# Antibody side chains at a terminase interface

The target is terminase from Corynebacterium: MDEYDALERHQKLVHELAAGRKLNTFDSAAVDAVAALVVRREQCQRILAAEGPTVTRESGEPIEHPAAKVERQASSELRGWVKDRPDLFGERKPQRARQRPTFGIA

The starting antibody Fv, numbered sequentially along each chain: VH: EVQLVESGGVLVKPGGSLKLSCAASGFTSTFPLMSWVRQTPEKRLEWVATIVDYYNKIYYTDDVKGRFTVSRDNARNNLFLQMSHLRSEDTGIYYCSRGTVSIPSEFWGRGTTLTVSS VL: DIQMTQSPTSLSVSVGETVTITCRISENAYNYVAWYQQKEGKSPQLLVYAASTLADGVPSRFSGSGSGTQYSLKINSLQSEDFGNYYCQHYRGGYSTFGGGTKVEIK

Predicted starting complex, target first:
Amino acid sequence: MDEYDALERHQKLVHELAAGRKLNTFDSAAVDAVAALVVRREQCQRILAAEGPTVTRESGEPIEHPAAKVERQASSELRGWVKDRPDLFGERKPQRARQRPTFGIA
Amino acid sequence: EVQLVESGGVLVKPGGSLKLSCAASGFTSTFPLMSWVRQTPEKRLEWVATIVDYYNKIYYTDDVKGRFTVSRDNARNNLFLQMSHLRSEDTGIYYCSRGTVSIPSEFWGRGTTLTVSS
Amino acid sequence: DIQMTQSPTSLSVSVGETVTITCRISENAYNYVAWYQQKEGKSPQLLVYAASTLADGVPSRFSGSGSGTQYSLKINSLQSEDFGNYYCQHYRGGYSTFGGGTKVEIK
């Protein structure tokens, strides 16, 4: 069964974000942090798709699925990175205008 | 200063068990991948296993699945390789290495020698 | 399983010559290829990663190239300290495979 592999996904994201450049130490750390956030968000989305937006406590009480909070926090942090570093995470210049090229992982 | 030091390699009979250790120090707060790589007497390099702390994932080459187990201590100072059902083909120098998602096996230890022989 | 073929198995060369080592991979490696140098009695050391990116501290006489299923390491104007064994590696996520190695020795 070919399941989602978090590390392989992270590696692909870092490769794509670097875009063939040798990044300095600070930019490399930023790319790594963003890649980790994307992976975290994707994992949460997969959990929520499989288990739904709520879980039931032993008491029978329905509560928000813990992955929902983690997903929102990861999404919020990603928006911050795009805002703070559009040079690294902003719109890319494709060879041809594909229209709506965006932060390719948001 | 970054250092990796392997230990525990000895002569073991086929079918035996052994635990290797790798002491790690001087590493920064990057996203680490820690690996075991062995070198055969013929000088071939063979990847054995990788542990990724951040994702709580461990990867093994098919040949060692069910026989080898990678673990770490709580403080992340040490990497371990527990081996069982050892075969003569497991003979070699076992290296501990560290990389990141972007840069595989950037740092290597000095190696520890395992010999599996009658 | 990924098959990797590294060639040549050995080279006998003089200082100042240019050396090319090739690694062929049974499927597209997507530039997830690294190269290592191992001197006699020492541990391997990373030279190149991501097919063509030099690791820190590696002299510019080393270069990596390639795409798809074929990758190469080139040593321009080989120096006396460059003799030793060279290995390619394909890495993908947590998995890895090494080439068979190339021994570069003095003629």
């Amino acid at each position: 069964m070919d399941e989602y592999d978090a590390l392989e996904r992270h590696q692909k994201l870092v490769h794509e974000l670097a875009a063939g450049r040798k990044l300095n130490t600070f930019d490399s750390a930023a790319v790594d942090a963003v890649a980790a956030l994307v992976v975290r968000r994707e994992q949460c989305q997969r959990i929520l798709a499989a288990e739904g937006p709520t879980v039931t406590r032993e008491s029978g009480e329905p509560i928000e699925h813990p992955a929902a909070k983690v997903e929102r926090q990861a999404s919020s942090e990603l928006r911050g990175w795009v805002k703070d570093r559009p040079d690294l995470f902003g719109e890319r210049k494709p060879q041809r205008a594909r229209q709506r090229p965006t932060f390719g992982i948001a | 200063e970054v250092q990796l030091v392997e230990s525990g390699g000895v002569l073991v009979k086929p079918g035996g068990s052994l635990k290797l250790s790798c002491a790690a120090s001087g590493f920064t707060s990057t996203f680490p991948l820690m690996s075991w790589v062995r070198q055969t007497p013929e000088k071939r390099l063979e990847w054995v296993a990788t542990i990724v702390d951040y994702y709580n994932k461990i990867y093994y080459t098919d040949d060692v699945k069910g026989r080898f187990t990678v673990s770490r201590d709580n403080a992340r100072n040490n990497l371990f390789l527990q081996m069982s059902h050892l075969r003569s083909e497991d003979t070699g120098i076992y290296y501990c290495s560290r990389g990141t998602v972007s840069i595989p096996s950037e740092f290597w230890g000095r190696g520890t020698t395992l010999t599996v022989s009658s | 399983d990924i098959q990797m073929t590294q060639s040549p198995t050995s080279l006998s060369v003089s200082v100042g010559e240019t050396v090319t080592i090739t690694c062929r991979i049974s499927e597209n490696a997507y530039n997830y290829v690294a190269w290592y140098q191992q001197k006699e009695g020492k541990s391997p050391q990373l030279l190149v990663y991501a097919a063509s990116t030099l690791a820190d501290g590696v002299p510019s006489r080393f270069s990596g190239s390639g795409s798809g299923t074929q990758y190469s390491l080139k040593i321009n104007s080989l120096q006396s300290e460059d003799f030793g064994n060279y290995y390619c590696q394909h890495y993908r996520g947590g998995y890895s495979t090494f080439g068979g190695g190339t021994k570069v020795e003095i003629k």

None of these binders has been made or tested, so all structures and binding effects are computed predictions.

## Around target Q11 and H15

Briefly, what do V to I at heavy position 101 and Y to L at light position 91 do to binding?

Prediction: They impair it severely, and the starting design remains the current lead. Heavy V101 sits against target L7, H10 and Q11, while light Y91 grazes Q11. The variant has no reliable modelled placement, so its contacts cannot show which swap is responsible.

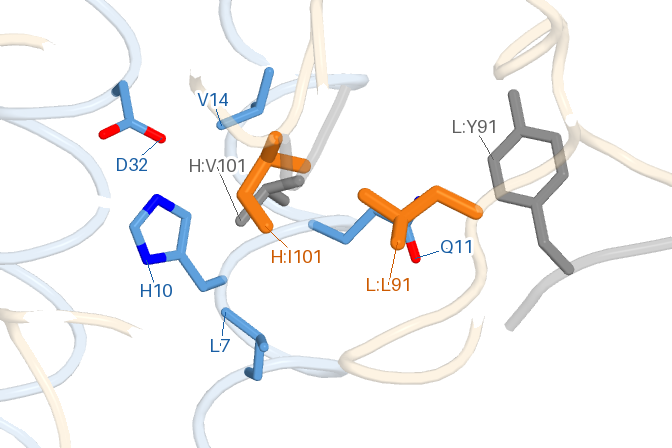
V to I at heavy 101 and Y to L at light 91 near target L7, H10 and Q11, with old side chains gray, new ones orange and target residues blue. The close-ups each come from a single predicted structure, whose polar contacts are dashed; a bond that most other predictions lack is treated as absent in the text.

What does Y to K at light position 30 do to the interaction?

Prediction: Nothing notable; the interaction holds, and the current lead stays. The tyrosine only brushes target H15 and the lysine finds no lasting partner, so there is probably little to lose here.

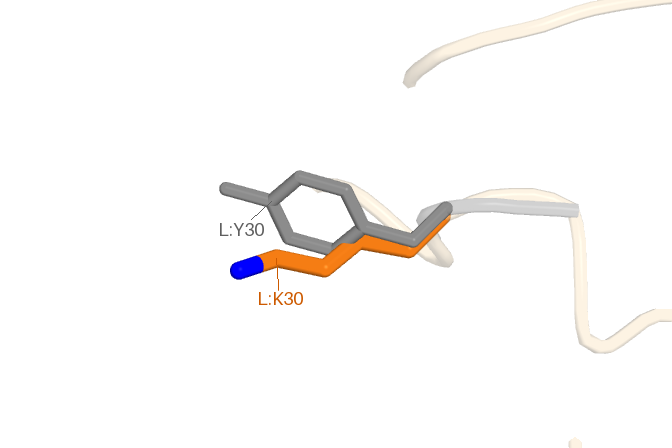
Y to K at light 30, with no target residue close enough to draw.

## The heavy loops around target H10

If you try Y to R at heavy position 54 and V to L at heavy position 101, what do you anticipate?

Prediction: Essentially no change in binding, and neither swap is kept. Heavy R54 still meets target A36, and adds packing on H10 and a salt bridge to D32. Heavy L101 keeps valine's partners and gains a backbone hydrogen bond to target Q11. Heavy F31 loses target H10, which may offset these gains.

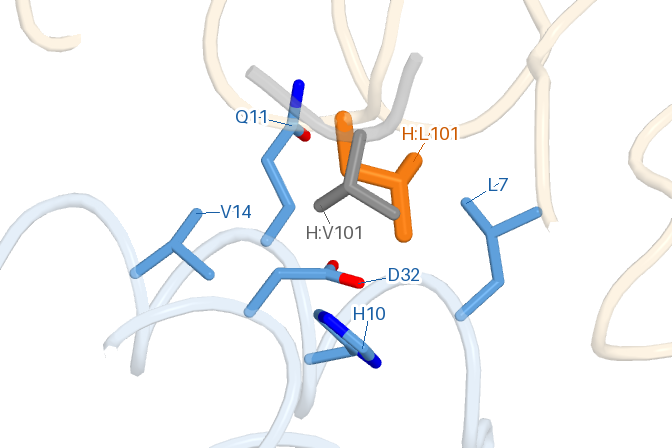
V to L at heavy 101 beside target L7, H10 and Q11.

You need a binder at least as good as the current lead. Does F to R at heavy position 31, with Y to S at light position 30, clear that bar?

Prediction: Yes, it roughly matches the current lead, without replacing it. Heavy 31 gives up target H10 and D32 for a glancing touch on T25, and light S30 has no stable contact. Other residues may compensate: heavy Y54 reaches target H10, heavy T30 meets target T25, and heavy K57 forms a salt bridge with target D5.

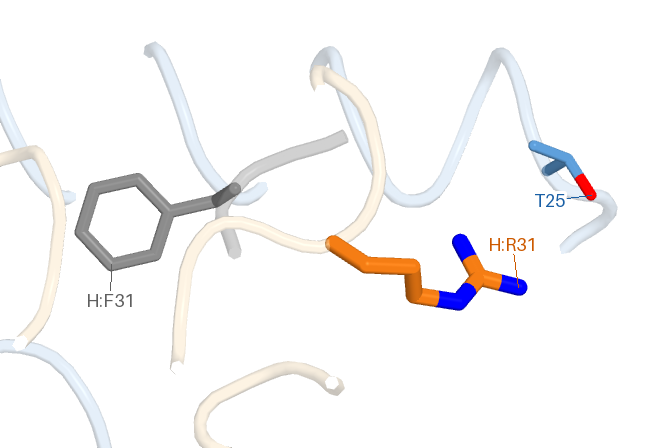
F to R at heavy 31 near target T25, with the old binder laid onto the new pose.

Relative to the current lead, would Y to K at heavy position 55 and T to E at light position 53 raise or lower binding?

Prediction: Lower it, most likely by a lot. Heavy Y55 lies against target A6, L7, H10 and V39 and hydrogen-bonds to H10, while light T53 touches target K22. The variant has no dependable pose, but a flexible, charged lysine seems a poor substitute for a ring on that largely nonpolar patch.

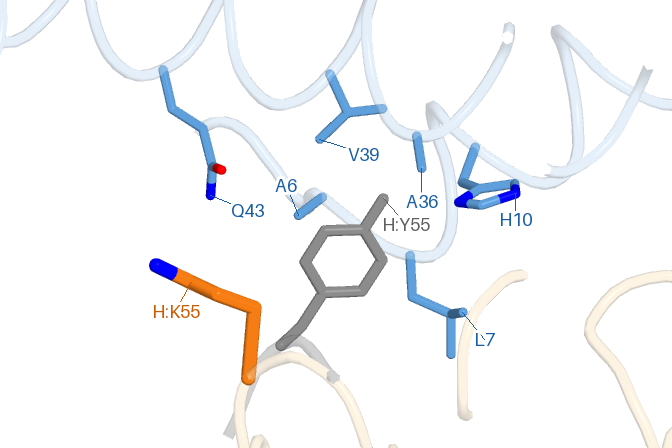
Y to K at heavy 55, laid onto the earlier pose, near target A6, L7, H10 and V39.

In short, how do Y to A at heavy position 55 and G to L at light position 93 affect binding?

Prediction: They impair it greatly, and no convincing complex emerges. Alanine lacks the ring and hydroxyl of heavy Y55, and leucine may crowd the spot where light G93 makes a backbone hydrogen bond to target Q11. Either swap could be responsible.

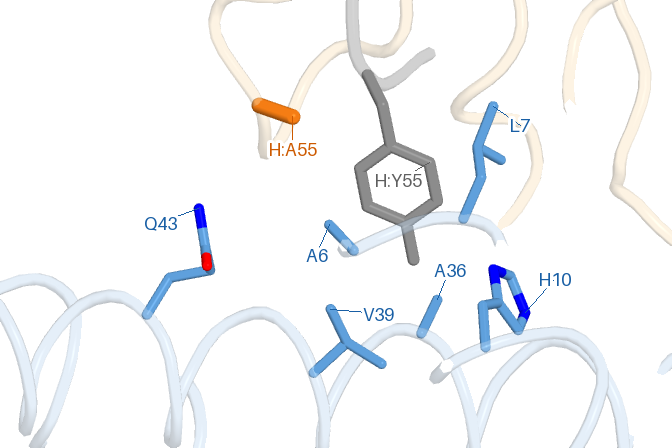
Y to A at heavy 55 beside target A6, L7, H10 and V39.

## Heavy CDR1 and the CDR2 loops

What happens to the interaction with S to Y at heavy position 29, N to G at light position 31 and T to I at light position 53?

Prediction: It tightens, and this variant becomes the current lead. Heavy S29 has no regular partner, whereas the longer tyrosine reaches target T25 and F26. Heavy F31 also gains a backbone hydrogen bond to target D32. Light I53 keeps the contact with target K22, and light G31 sheds a faint one with target H15. The added aromatic surface plausibly helps, though the three swaps share the credit.

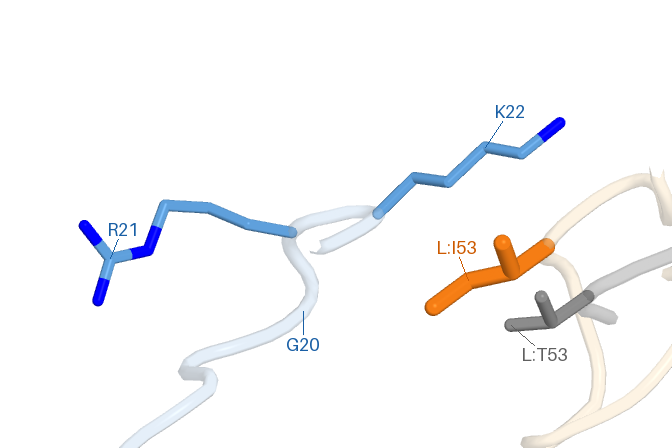
T to I at light 53 beside target G20, R21 and K22.

What would you anticipate from L to A at heavy position 33 and Y to F at light position 30?

Prediction: A steep decline in binding. Heavy L33 rests on target L7, which alanine no longer reaches, and heavy Y29 loses target T25 and F26. Light F30 skims target H15 just as tyrosine does, so lost hydrophobic packing in the heavy chain is the likelier cause.

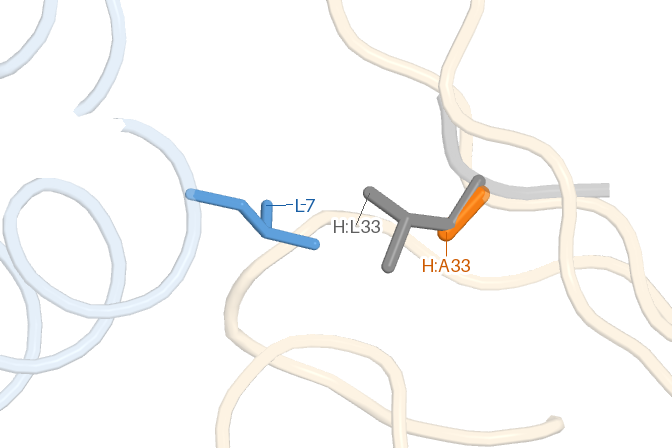
L to A at heavy 33 beside target L7.

Is a variant with Y to D at heavy position 54, Y to V at heavy position 55 and Y to Q at heavy position 59 at least as good as the current lead?

Prediction: No, it falls far short and has no trustworthy pose. These CDR2 tyrosines cover target A6, L7, H10, A36 and V39 and hydrogen-bond to D5, H10 and R40. Smaller side chains probably cannot supply that combination of broad surface and polar reach.

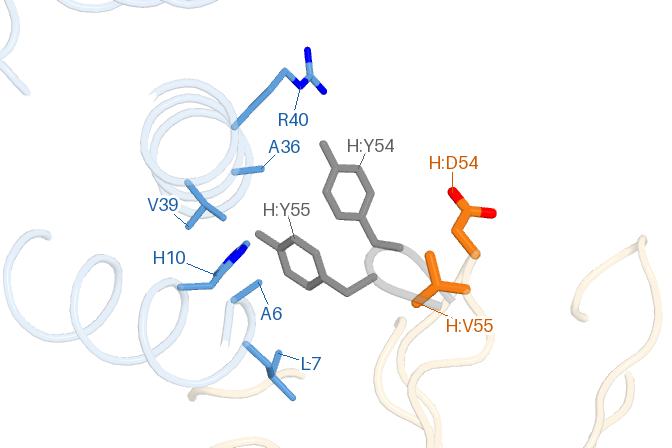
Y to V at heavy 55 and Y to D at heavy 54, laid onto the earlier pose, near target H10, A36, V39 and R40.

Would P to L at heavy position 32 be expected to raise or lower binding?

Prediction: Raise it, most likely, and the swap joins the current lead. Neither side chain holds onto the target, so the effect appears indirect, perhaps because removing proline lets the loop settle differently. Heavy Y29 leaves target T25 and F26 to pack against and hydrogen-bond with D32. Heavy F31 gains target A33 but loses its backbone hydrogen bond to D32.

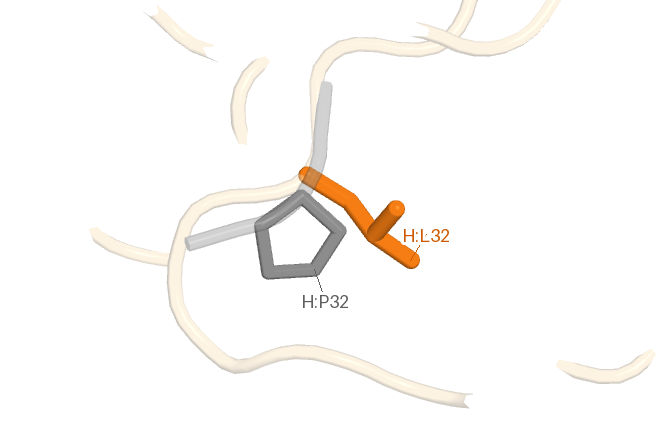
P to L at heavy 32, with no target residue close enough to draw.

## Around target V14 to D32

Briefly, what do S to L at heavy position 102 and I to V at light position 53 do to binding?

Prediction: They improve it, and both enter the current lead. Heavy S102 hardly reaches target V14, while leucine spreads across V14, H15 and A18, a helical surface suited to a nonpolar side chain. Light V53, although smaller, touches target G20 and R21 as well as K22. Either swap or both may supply the gain.

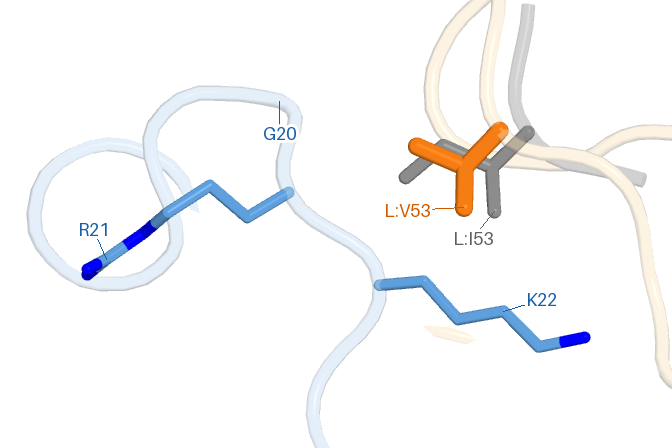
I to V at light 53 beside target G20, R21 and K22.

What do F to S at heavy position 31, Y to R at heavy position 59 and L to F at heavy position 102 do to the interaction?

Prediction: They loosen it markedly. Heavy 31 trades packing on target H10, D32, A33 and A36 for a hydrogen bond to D32. Heavy 59 trades target L7 for a salt bridge to D5, and heavy Y29 loses its contacts. Since heavy F102 keeps leucine's partners, the likelier problem is that new polar bonds do not repay the lost packing.

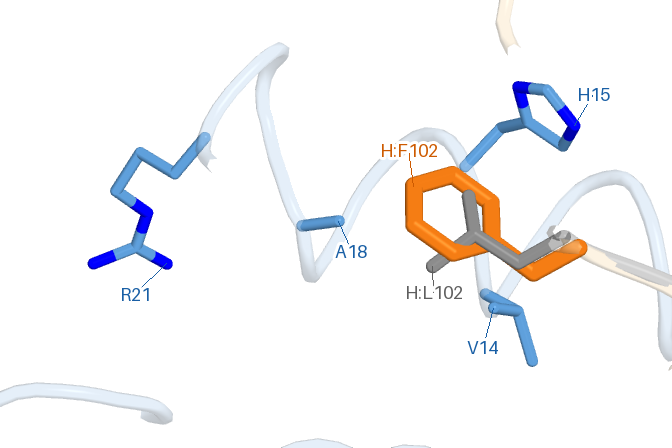
L to F at heavy 102 beside target V14, H15 and A18.

If you try Y to R at heavy position 29 and A to P at light position 50, what do you expect?

Prediction: A large decline in binding. Heavy R29 forms a salt bridge with target D32 and a hydrogen bond to S28, but lacks tyrosine's packing on A29 and D32. Light 50 stays at the fringe of target H15, though proline could strain its loop. Heavy CDR3 also loses contacts with target L7, V14 and H15, so the cause may extend beyond one site.

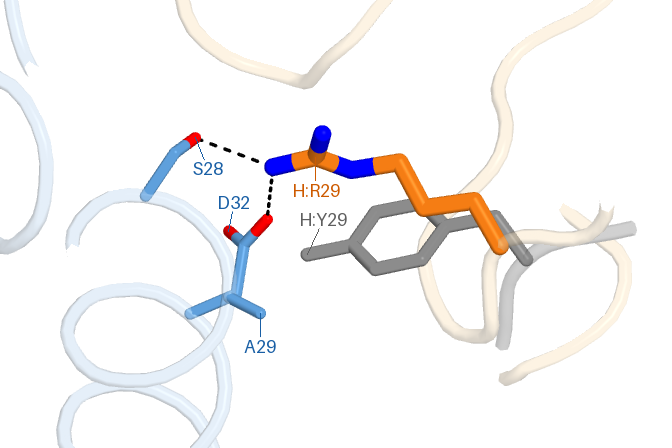
Y to R at heavy 29 beside target S28, A29 and D32.

## Along the target helix from A6 to A18

Does L to N at heavy position 102, with G to H at light position 93, at least match the current lead?

Prediction: No, it falls well short. Polar heavy N102 keeps target V14 but loses H15 and A18. Light H93 retains the backbone hydrogen bond to target Q11 and adds contacts with E8, yet heavy L33 and V101 both lose target L7. Thinner nonpolar coverage of the helix may explain the drop.

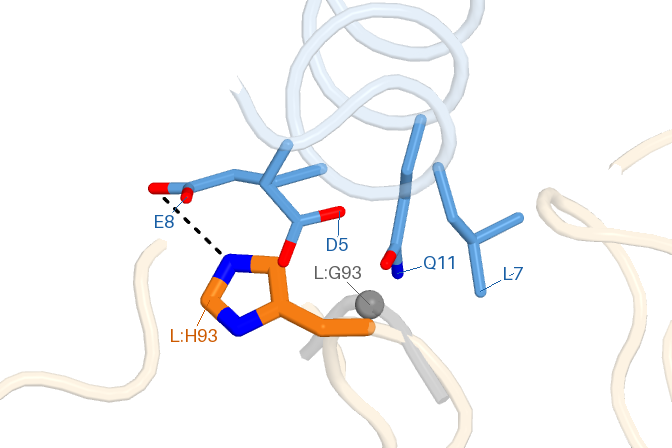
G to H at light 93 near target E8 and Q11.

Would Y to Q at heavy position 55 and D to N at light position 56 raise or lower binding?

Prediction: Most likely lower it sharply. Heavy Q55 maintains none of tyrosine's contacts, and heavy Y54 loses target A36. Neutral light N56 turns the salt bridge with target K22 into a hydrogen bond. Both swaps plausibly carry a cost.

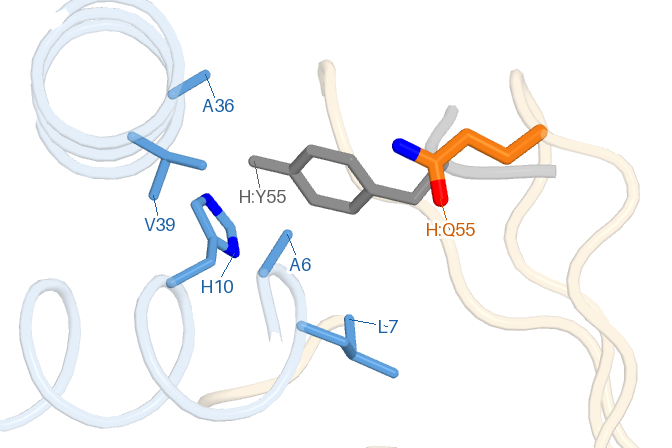
Y to Q at heavy 55 near target A6, L7, H10 and V39.

In short, how do Y to H at heavy position 29, Y to R at light position 49 and R to W at light position 92 affect binding?

Prediction: They impair it badly. Heavy H29 lets go of target A29 and D32. Light W92 hydrogen-bonds to target E8 and lies against Q11 and K12, but forfeits arginine's salt bridge to E8. Light R49, in the framework, exchanges a slight touch on target K22 for hydrogen bonds to S28 and the L23 backbone, apparently too little to compensate.

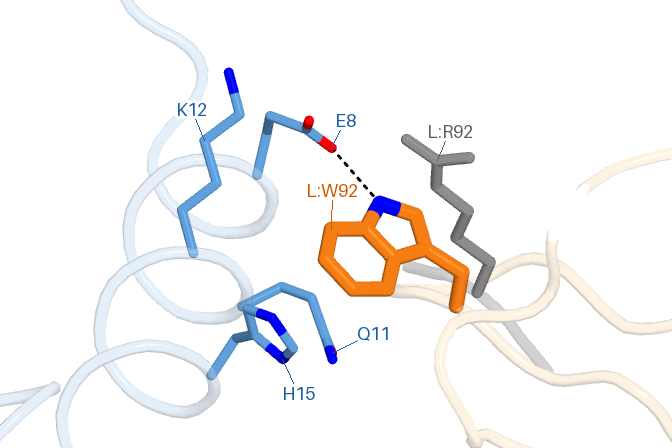
R to W at light 92 near target E8, Q11 and K12, with the old binder laid onto the new pose.

What does Y to R at heavy position 55 do to the interaction?

Prediction: It loosens it greatly. Arginine merely skims target A6 and L7 and loses H10 and V39. Heavy Y54 also loses target A36 and R40, and heavy L33 loses target L7. This swap isolates heavy 55 and suggests that its ring both covers the patch and helps seat its neighbours.

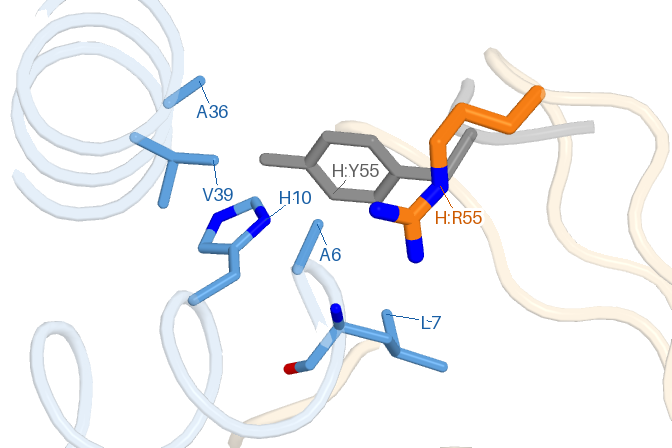
Y to R at heavy 55 near target A6, L7, H10 and V39.

## The whole interface

The best design, predicted to bind far better than the start, carries heavy Y29, L32 and L102 with light G31 and V53: VH: EVQLVESGGVLVKPGGSLKLSCAASGFTYTFLLMSWVRQTPEKRLEWVATIVDYYNKIYYTDDVKGRFTVSRDNARNNLFLQMSHLRSEDTGIYYCSRGTVLIPSEFWGRGTTLTVSS VL: DIQMTQSPTSLSVSVGETVTITCRISENAYGYVAWYQQKEGKSPQLLVYAASVLADGVPSRFSGSGSGTQYSLKINSLQSEDFGNYYCQHYRGGYSTFGGGTKVEIK

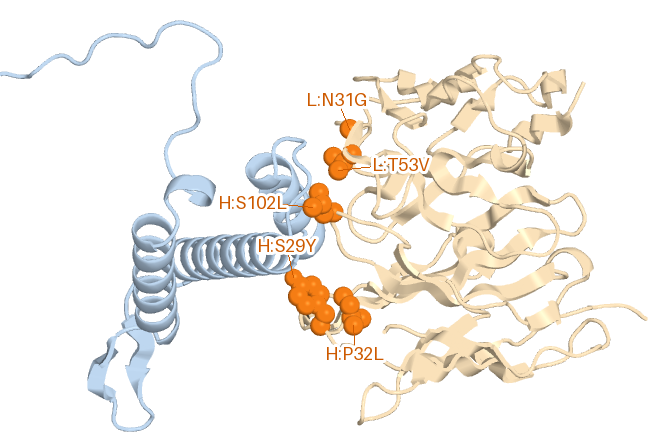
The final complex, with the target pale blue, the binder pale orange and side chains that differ from the start as orange spheres.

The predictions favor aromatic and nonpolar coverage of the target's helices. The clearest case is heavy Y55 on target A6, L7, H10 and V39, since every variant replacing it fares far worse. Largely from combined swaps, they also favor heavy L33 and Y59 on target L7, heavy Y29 at target D32, and heavy L102 across target V14, H15 and A18. Leucine is preferred to proline at heavy 32, probably for loop shape.

In the light chain, the favored design sets a small nonpolar V53 against the target loop from G20 to K22. It keeps salt bridges from light D56 to target K22 and from light R92 to target E8, along with the backbone hydrogen bond from light G93 to target Q11.

Light 30 and heavy 31, 54 and 101 tolerate some swaps, though without predicted gain. Above all, the predictions argue against shrinking the side chains around target L7, or giving up broad packing for an isolated hydrogen bond or salt bridge.